# Swapping side chains on a minibinder for a bacterial thioesterase family protein

The target was a bacterial thioesterase family protein, and the binder an 87-residue helical minibinder.

Target sequence: MIDAPLCLFRTRVPPEWVDYNGHMSESRYLEAVGDNSDAFFRLIGIDDAYRATGHSLYTVETHLRHLGEAAEGDRLRCTLQLLDHDTKRVHFFHRVVAEADDRLLATAEQMLVHVDIGAARSAPIPDAVREKLADIARAHAPLARPDGAGRSIGIPR

Starting binder: SRGHAQSLFASLERMLEKGASAREVYLQIVAFAGVAAEYLGMSPEEAYRFMKEIVEYVLERLRPLMSPEDYEWLRRELEKVLEEMAQ

In silico complex, binder last:
């Protein structure tokens, strides 16, 4: 069974992650998102051995929303919902959640492109990885679309 | 754009923490800029300015994180890329 959404990274907020006001700094939310992404990459087969072949996924767009505060010692969990994928791209949505009260602290919507590093260009995702993405996409299809995901920023008319 | 340069630097910093070589840093910079320019549909002139902005941003911030020898090698190799793009 594939969890929907995925929950691949948990941490406790360490002292070095908080600012002089005792609040987790914005850059650390992106760091947690990065760790959650790295776990997702390993799950679909994009690990160190894969990268050694000269291929990887690069994040080319991020939309971060900072919605709540965390303090030293708070336990966090990160979830990942796969929104879409195609021959070269992966689109997913992270949530950073306080475990104590399920309060939503941050979201990160990201677009990633599969890359041939030596050629410095996009490249088709291999079938083995595409099959794992397809399995996750099927598991996540019943999930509600996150609020605001994939839409243009603007005033509705 | 500045957002792209910031995102790239964060990844380079992680790579250096894990012991990445100057060559690995170089490849990451060039590959990231190329793929992002492709994704954004940039003309050759726009891609040059984009690469130049990225290189300037990351070199300034990488200097204290690398040995003088590795930094100078990286700087020189990236200059060669910019020179080739400017032709």
């Amino acid at each position: 069974m594939i969890d929907a959404p995925l929950c691949l990274f948990r941490t406790r907020v360490p002292p070095e992650w908080v600012d002089y006001n005792g609040h987790m700094s914005e850059s650390r939310y992106l760091e947690a998102v990065g760790d959650n992404s790295d776990a997702f990459f390993r799950l679909i087969g994009i690990d160190d051995a894969y990268r050694a072949t000269g291929h990887s996924l690069y994040t080319v767009e991020t939309h971060l929303r900072h919605l709540g505060e965390a303090a030293e010692g708070d336990r966090l969990r990160c979830t990942l919902q796969l929104l879409d994928h195609d021959t070269k791209r992966v689109h997913f949505f992270h949530r950073v959640v306080a475990e104590a009260d399920d309060r939503l602290l941050a979201t990160a919507e990201q677009m990633l492109v599969h890359v041939d590093i030596g050629a410095a260009r996009s490249a088709p995702i291999p079938d083995a990885v595409r099959e794992k993405l397809a399995d996750i996409a099927r598991a996540h299809a019943p999930l509600a679309r996150p609020d605001g995901a994939g839409r243009s920023i603007g005033i509705p008319r | 754009s500045r957002g792209h340069a910031q995102s790239l630097f964060a990844s380079l910093e992680r790579m250096l923490e894990k012991g990445a070589s100057a060559r690995e840093v170089y490849l990451q910079i060039v590959a990231f800029a190329g793929v992002a320019a492709e994704y954004l549909g940039m003309s050759p002139e726009e891609a040059y300015r984009f690469m130049k902005e990225i290189v300037e941003y990351v070199l300034e911030r990488l200097r204290p994180l690398m040995s003088p020898e590795d930094y100078e090698w990286l700087r020189r190799e990236l200059e060669k890329v910019l020179e080739e793009m400017a032709q």

Every structure and every effect on binding described here was computed rather than measured.

The starting binder met the target with two helices. On helix 1, His4 hydrogen-bonded to the backbone of target Val60, and Arg14 formed a salt bridge with target Asp38. Helix 2 lay across the target's strands, with Gln28, Ala31 and Phe32 around target Tyr58, followed by Val35, Glu38 and Tyr39.

Each step modified the incumbent, the best design so far, and was judged against it.

## Step 1: A31V

With A31V introduced, the predicted verdict for binding was impairment. Binder Ala31, on helix 2, had nestled against the target's Tyr58, Ile117 and Ala120. Valine kept these neighbors and added target Val115, but its branched side chain may have crowded the site.

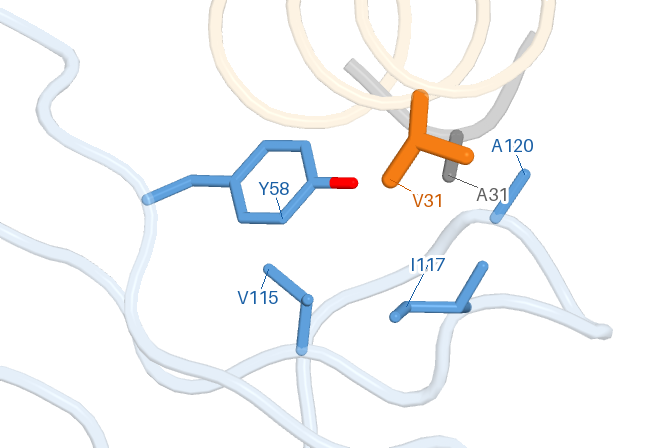
A31V beside target Tyr58, Val115, Ile117 and Ala120, with the old side chain gray, the new orange and target residues blue. The close-ups each come from a single predicted structure, whose polar contacts are dashed; the text follows the consensus of the predictions, so the two can differ.

## Step 2: Y39E

Y39E was likely very detrimental to binding. Binder Tyr39 had rested on the target's Val60 and Met111 and hydrogen-bonded to its Glu61. The variant could not be placed reliably, but losing the ring and bringing a carboxylate near that glutamate could both have hurt.

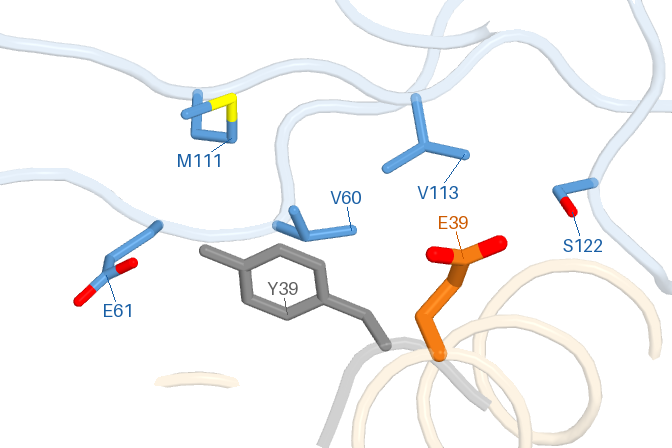
Y39E, laid onto the earlier pose, near target Val60, Glu61 and Met111.

## Step 3: Y39N

Compared with the incumbent, the binder carrying Y39N showed a large loss of predicted affinity. Asparagine touched only target Val113, giving up all of tyrosine's contacts. Since a neutral replacement also fared badly, the ring's reach and surface probably mattered.

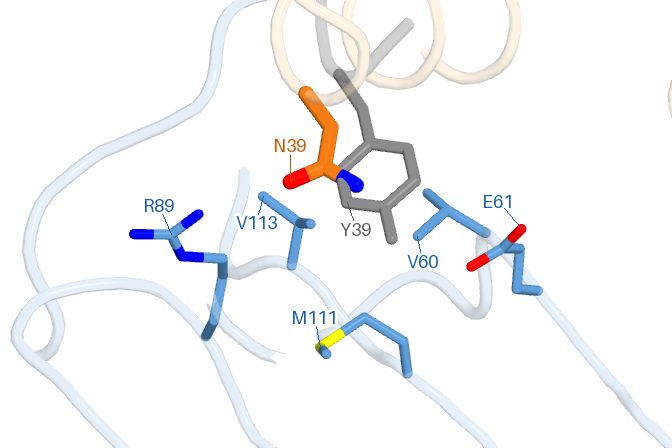
Y39N with target Val60, Glu61, Met111 and Val113.

## Step 4: A31G, F32V, A36V

The computed binding verdict for A31G, F32V and A36V together was a worsening. Gly31 only grazed target Tyr58 and Ala120, and binder Gln28 lost its hydrogen bond to Tyr58. Val32 still met that ring, and Val36 now pressed on target Val60. A looser fit around Tyr58 was a plausible cause.

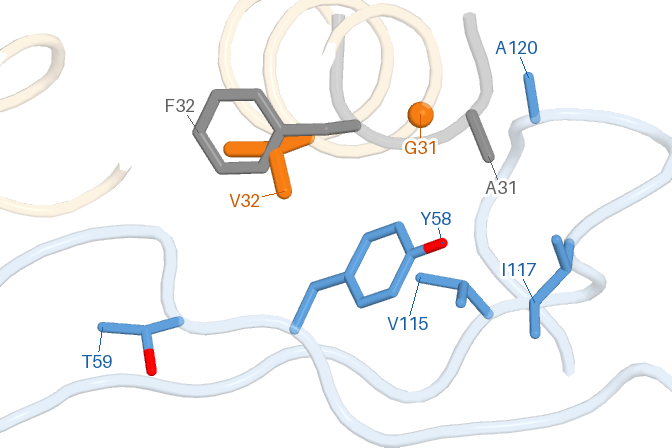
A31G and F32V near target Tyr58, Ile117 and Ala120.

## Step 5: R14Q

After R14Q, predicted affinity was about the same. Glutamine lost the salt bridge to target Asp38 and found no lasting partner, so that ion pair apparently contributed little here. The starting design remained the incumbent.

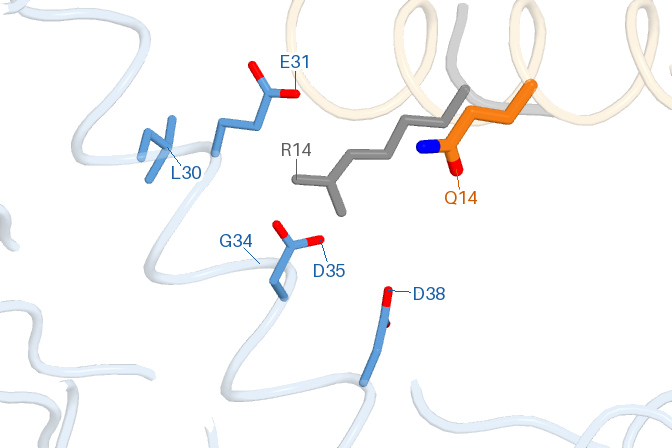
R14Q facing target Glu31, Asp35 and Asp38.

## Step 6: E38I

When E38I was introduced, the predicted verdict was severe impairment. Binder Glu38 had hydrogen-bonded to both the backbone and side chain of target Ser122, which isoleucine's hydrocarbon side chain cannot do. No dependable pose emerged for the variant.

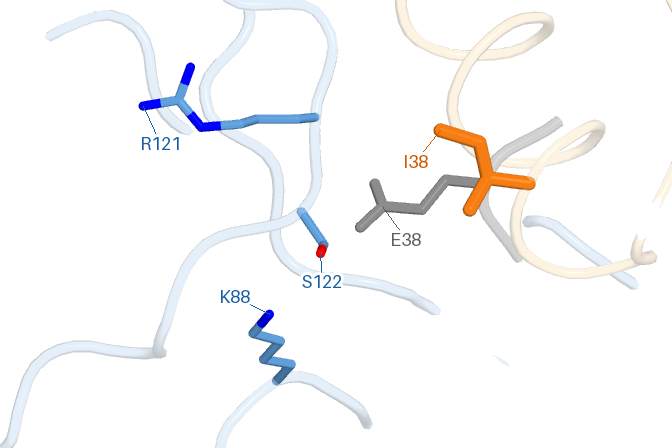
E38I near target Lys88, Arg121 and Ser122.

## Step 7: Q28H, F32Y

Q28H with F32Y was likely beneficial for binding, and both were carried forward. Like glutamine, His28 hydrogen-bonded to and lay against target Tyr58, while Tyr32 preserved phenylalanine's packing there. The rings may have fitted better, but the unchanged contacts did not explain the gain.

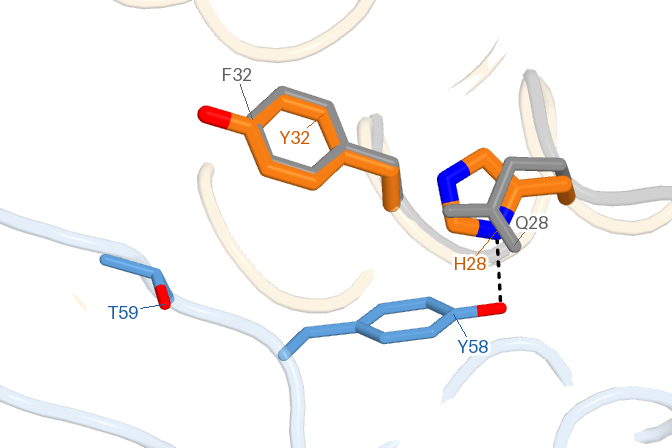
Q28H and F32Y beside target Tyr58 and Thr59.

## Step 8: A10F

Against the incumbent, the binder carrying A10F showed a gain in predicted affinity, and the swap was kept. Ala10, on helix 1, had lacked a consistent partner. Phenylalanine reached the target's helical Leu30 and Glu31, presumably burying more surface. Binder Lys18 also gained a salt bridge to target Asp38.

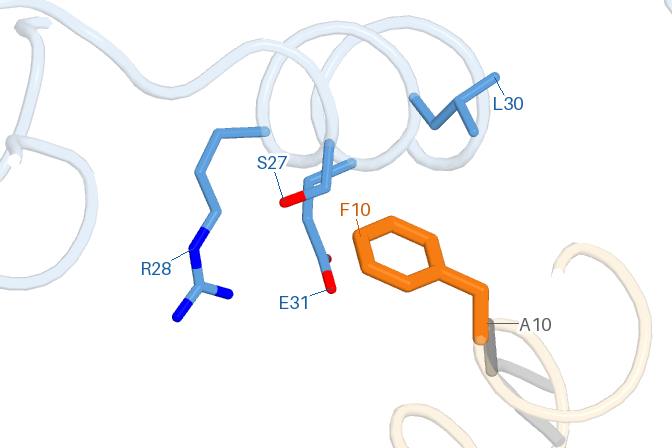
A10F beside target Leu30 and Glu31.

## Step 9: R14E, H28A

For R14E with H28A, the computed binding verdict was much worse. Binder Arg14 had paired with target Asp35 and Asp38, whereas glutamate set like charge beside Asp38. Ala28 lost histidine's hydrogen bond and most of its packing on target Tyr58. Either change could have been costly.

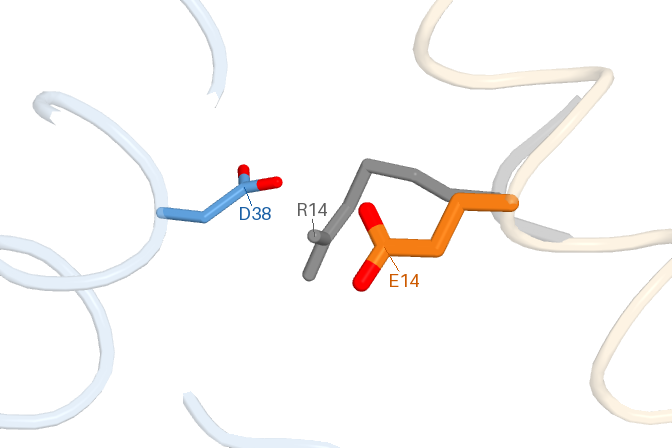
R14E near target Asp38, with the old binder laid onto the new pose.

## Step 10: E38I

After E38I, now on the updated incumbent, predicted affinity was far lower. Isoleucine held no stable contact with the target, supporting the inference that the hydrogen bonds to target Ser122 anchored this end of helix 2.

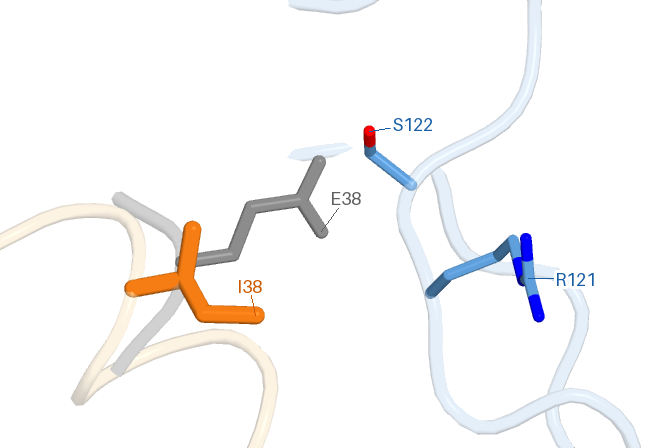
E38I beside target Arg121 and Ser122.

## Step 11: F10Q

With F10Q introduced, the predicted verdict was impairment. Glutamine lost the packing on target Leu30 and Glu31. Like alanine, it failed to engage a patch that seemed to suit a broad nonpolar ring.

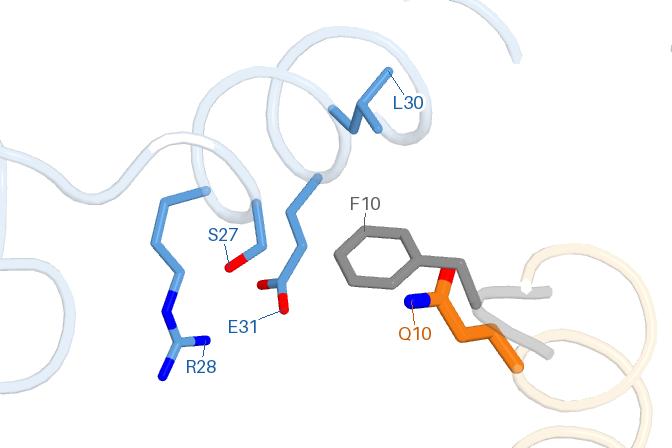
F10Q near target Leu30 and Glu31.

## Step 12: I54L

I54L was likely beneficial for binding and joined the incumbent. Neither side chain at this helix 3 position made sustained contact with the target, so the interface offered no explanation. Leucine may have suited the binder's own fold better.

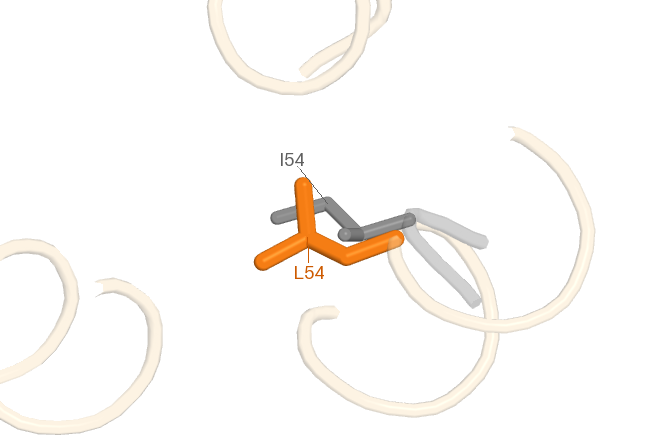
I54L, with no target residue close enough to draw.

## Step 13: K18E, Y32F, Y39F

Relative to the incumbent, the binder carrying K18E, Y32F and Y39F showed a loss of predicted affinity. Glu18 replaced a salt bridge to target Asp38 with like charge. Phe32 stayed on target Tyr58. Phe39 retained its packing and reached target Arg89, but lacked the hydroxyl that had bonded to target Glu61. The individual costs could not be separated.

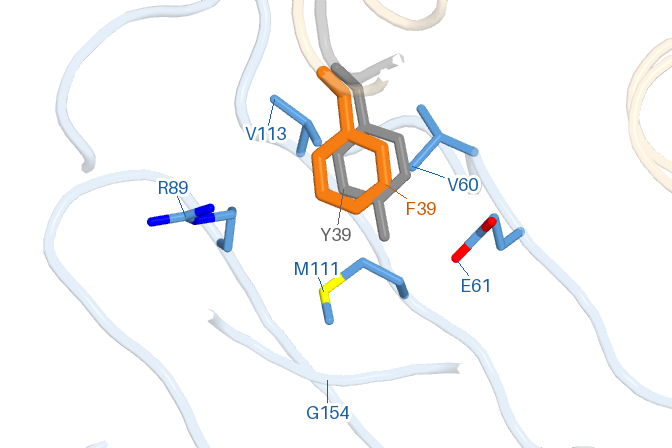
Y39F among target Val60, Glu61, Arg89, Met111 and Val113.

## Step 14: E17R

The computed binding verdict for E17R was essentially steady, and the incumbent stayed. On helix 1, binder Glu17 had sat near the like-charged target Glu31, and arginine formed a salt bridge instead. Water may have screened the charges, limiting the benefit.

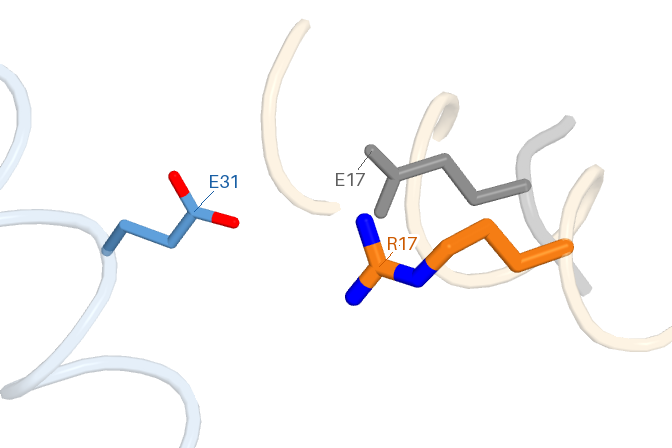
E17R beside target Glu31.

## Step 15: E17R, L27Q, W73A

After E17R, L27Q and W73A, predicted affinity was higher, and all three were kept. Arg17 paired with target Glu31, though it also approached target Arg28. Gln27, like leucine, merely brushed target Ile117, and position 73, on helix 4, had no regular target contact before or after. Binder Arg14 gained a hydrogen bond to the backbone of target Glu31. Since E17R alone had been neutral, the other swaps or the combination probably mattered.

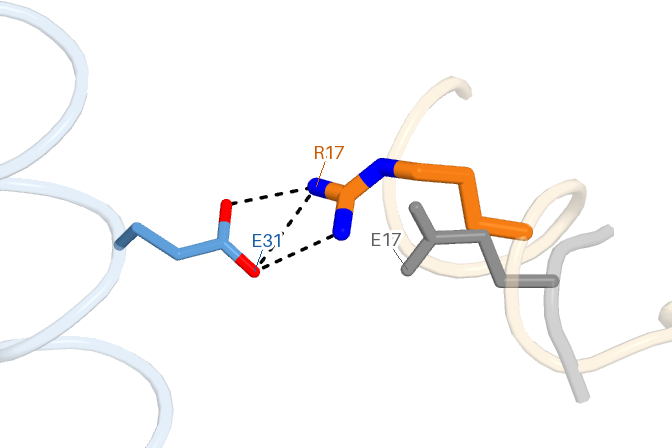
E17R with target Glu31.

## Step 16: F10D, A31L, V35E

When F10D, A31L and V35E were introduced, the predicted verdict was severe impairment. Asp10 scarcely reached target Leu30, while Leu31 kept alanine's neighbors with added bulk. Glu35 hydrogen-bonded to target Ser122 but abandoned valine's packing on the target's Tyr58, Val113, Val115 and Arg121. Placing charges at two packing sites probably contributed.

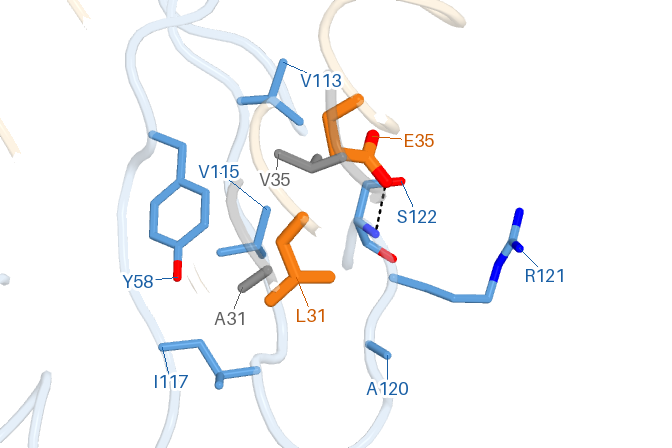
V35E and A31L among target Tyr58, Val113, Val115, Ile117 and Ser122.

## Step 17: R14E, Q27K, Y32W

Together, R14E, Q27K and Y32W were likely detrimental to binding. Glu14 lost salt bridges to the target's Glu31, Asp35 and Asp38 and faced both aspartates with like charge. Lys27 remained marginal to target Ile117. Trp32 added packing on target Val60 and a hydrogen bond to the backbone of target Thr59, while binder His4 lost its backbone bond. Repulsion may have outweighed the additions.

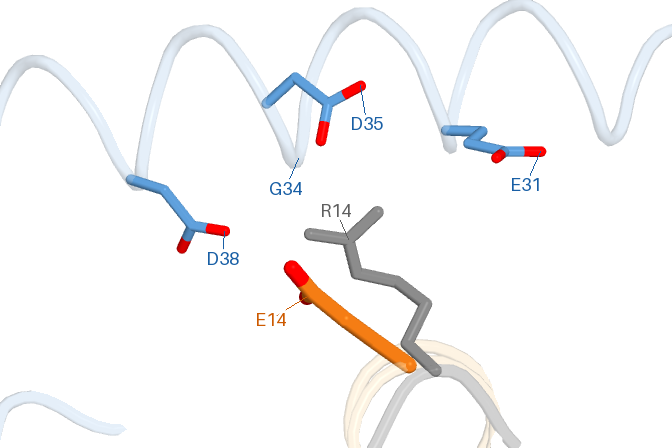
R14E facing target Glu31, Gly34, Asp35 and Asp38.

## Step 18: E38S

Compared with the incumbent, the binder carrying E38S showed a loss of predicted affinity. Serine, though polar, was apparently too short to retain glutamate's bonds to target Ser122. Binder Arg14 also lost two salt bridges.

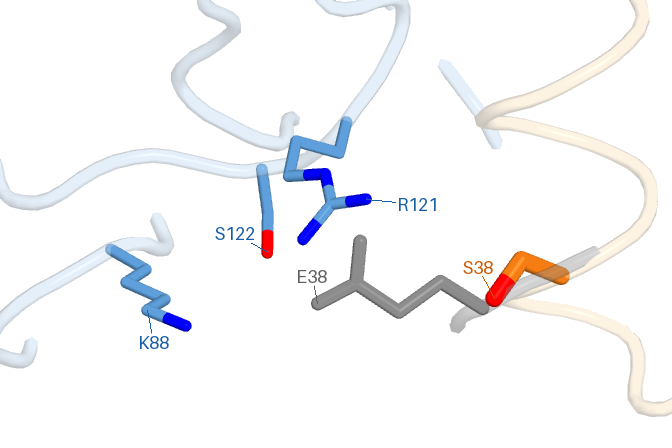
E38S near target Lys88, Arg121 and Ser122.

## What the target wanted

The best design came from step 15 and carried A10F, E17R, L27Q, Q28H, F32Y, I54L and W73A. It was predicted to bind far better than the start, with a confidently modelled interface.

Final binder: SRGHAQSLFFSLERMLRKGASAREVYQHIVAYAGVAAEYLGMSPEEAYRFMKELVEYVLERLRPLMSPEDYEALRRELEKVLEEMAQ

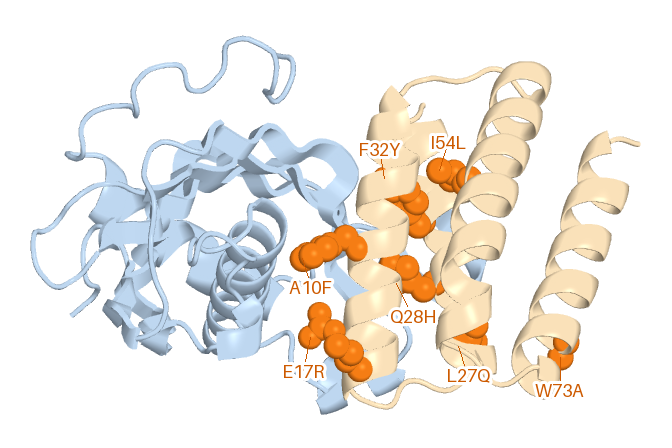
The final complex, target pale blue and binder pale orange, with side chains that differ from the start as orange spheres.

On binder helix 2, the predictions favored Tyr39 against the target's Val60, Met111 and Glu61, and a long hydrogen-bonding Glu38 for target Ser122. Around target Tyr58, they favored the His28 and Tyr32 pair, a small Ala31 and a nonpolar Val35, although only position 31 was tested alone.

On helix 1, they favored an aromatic Phe10 over target Leu30. Positive residues at 14, 17 and 18 complemented the target's Glu31, Asp35 and Asp38, but single swaps that removed or added a salt bridge changed little.

The predictions argued against losing the ring at binder position 10 or 39, replacing Glu38 with a short or nonpolar residue, and enlarging Ala31. Less certainly, because those swaps came in groups, they discouraged acidic residues at 14, 18 and 35.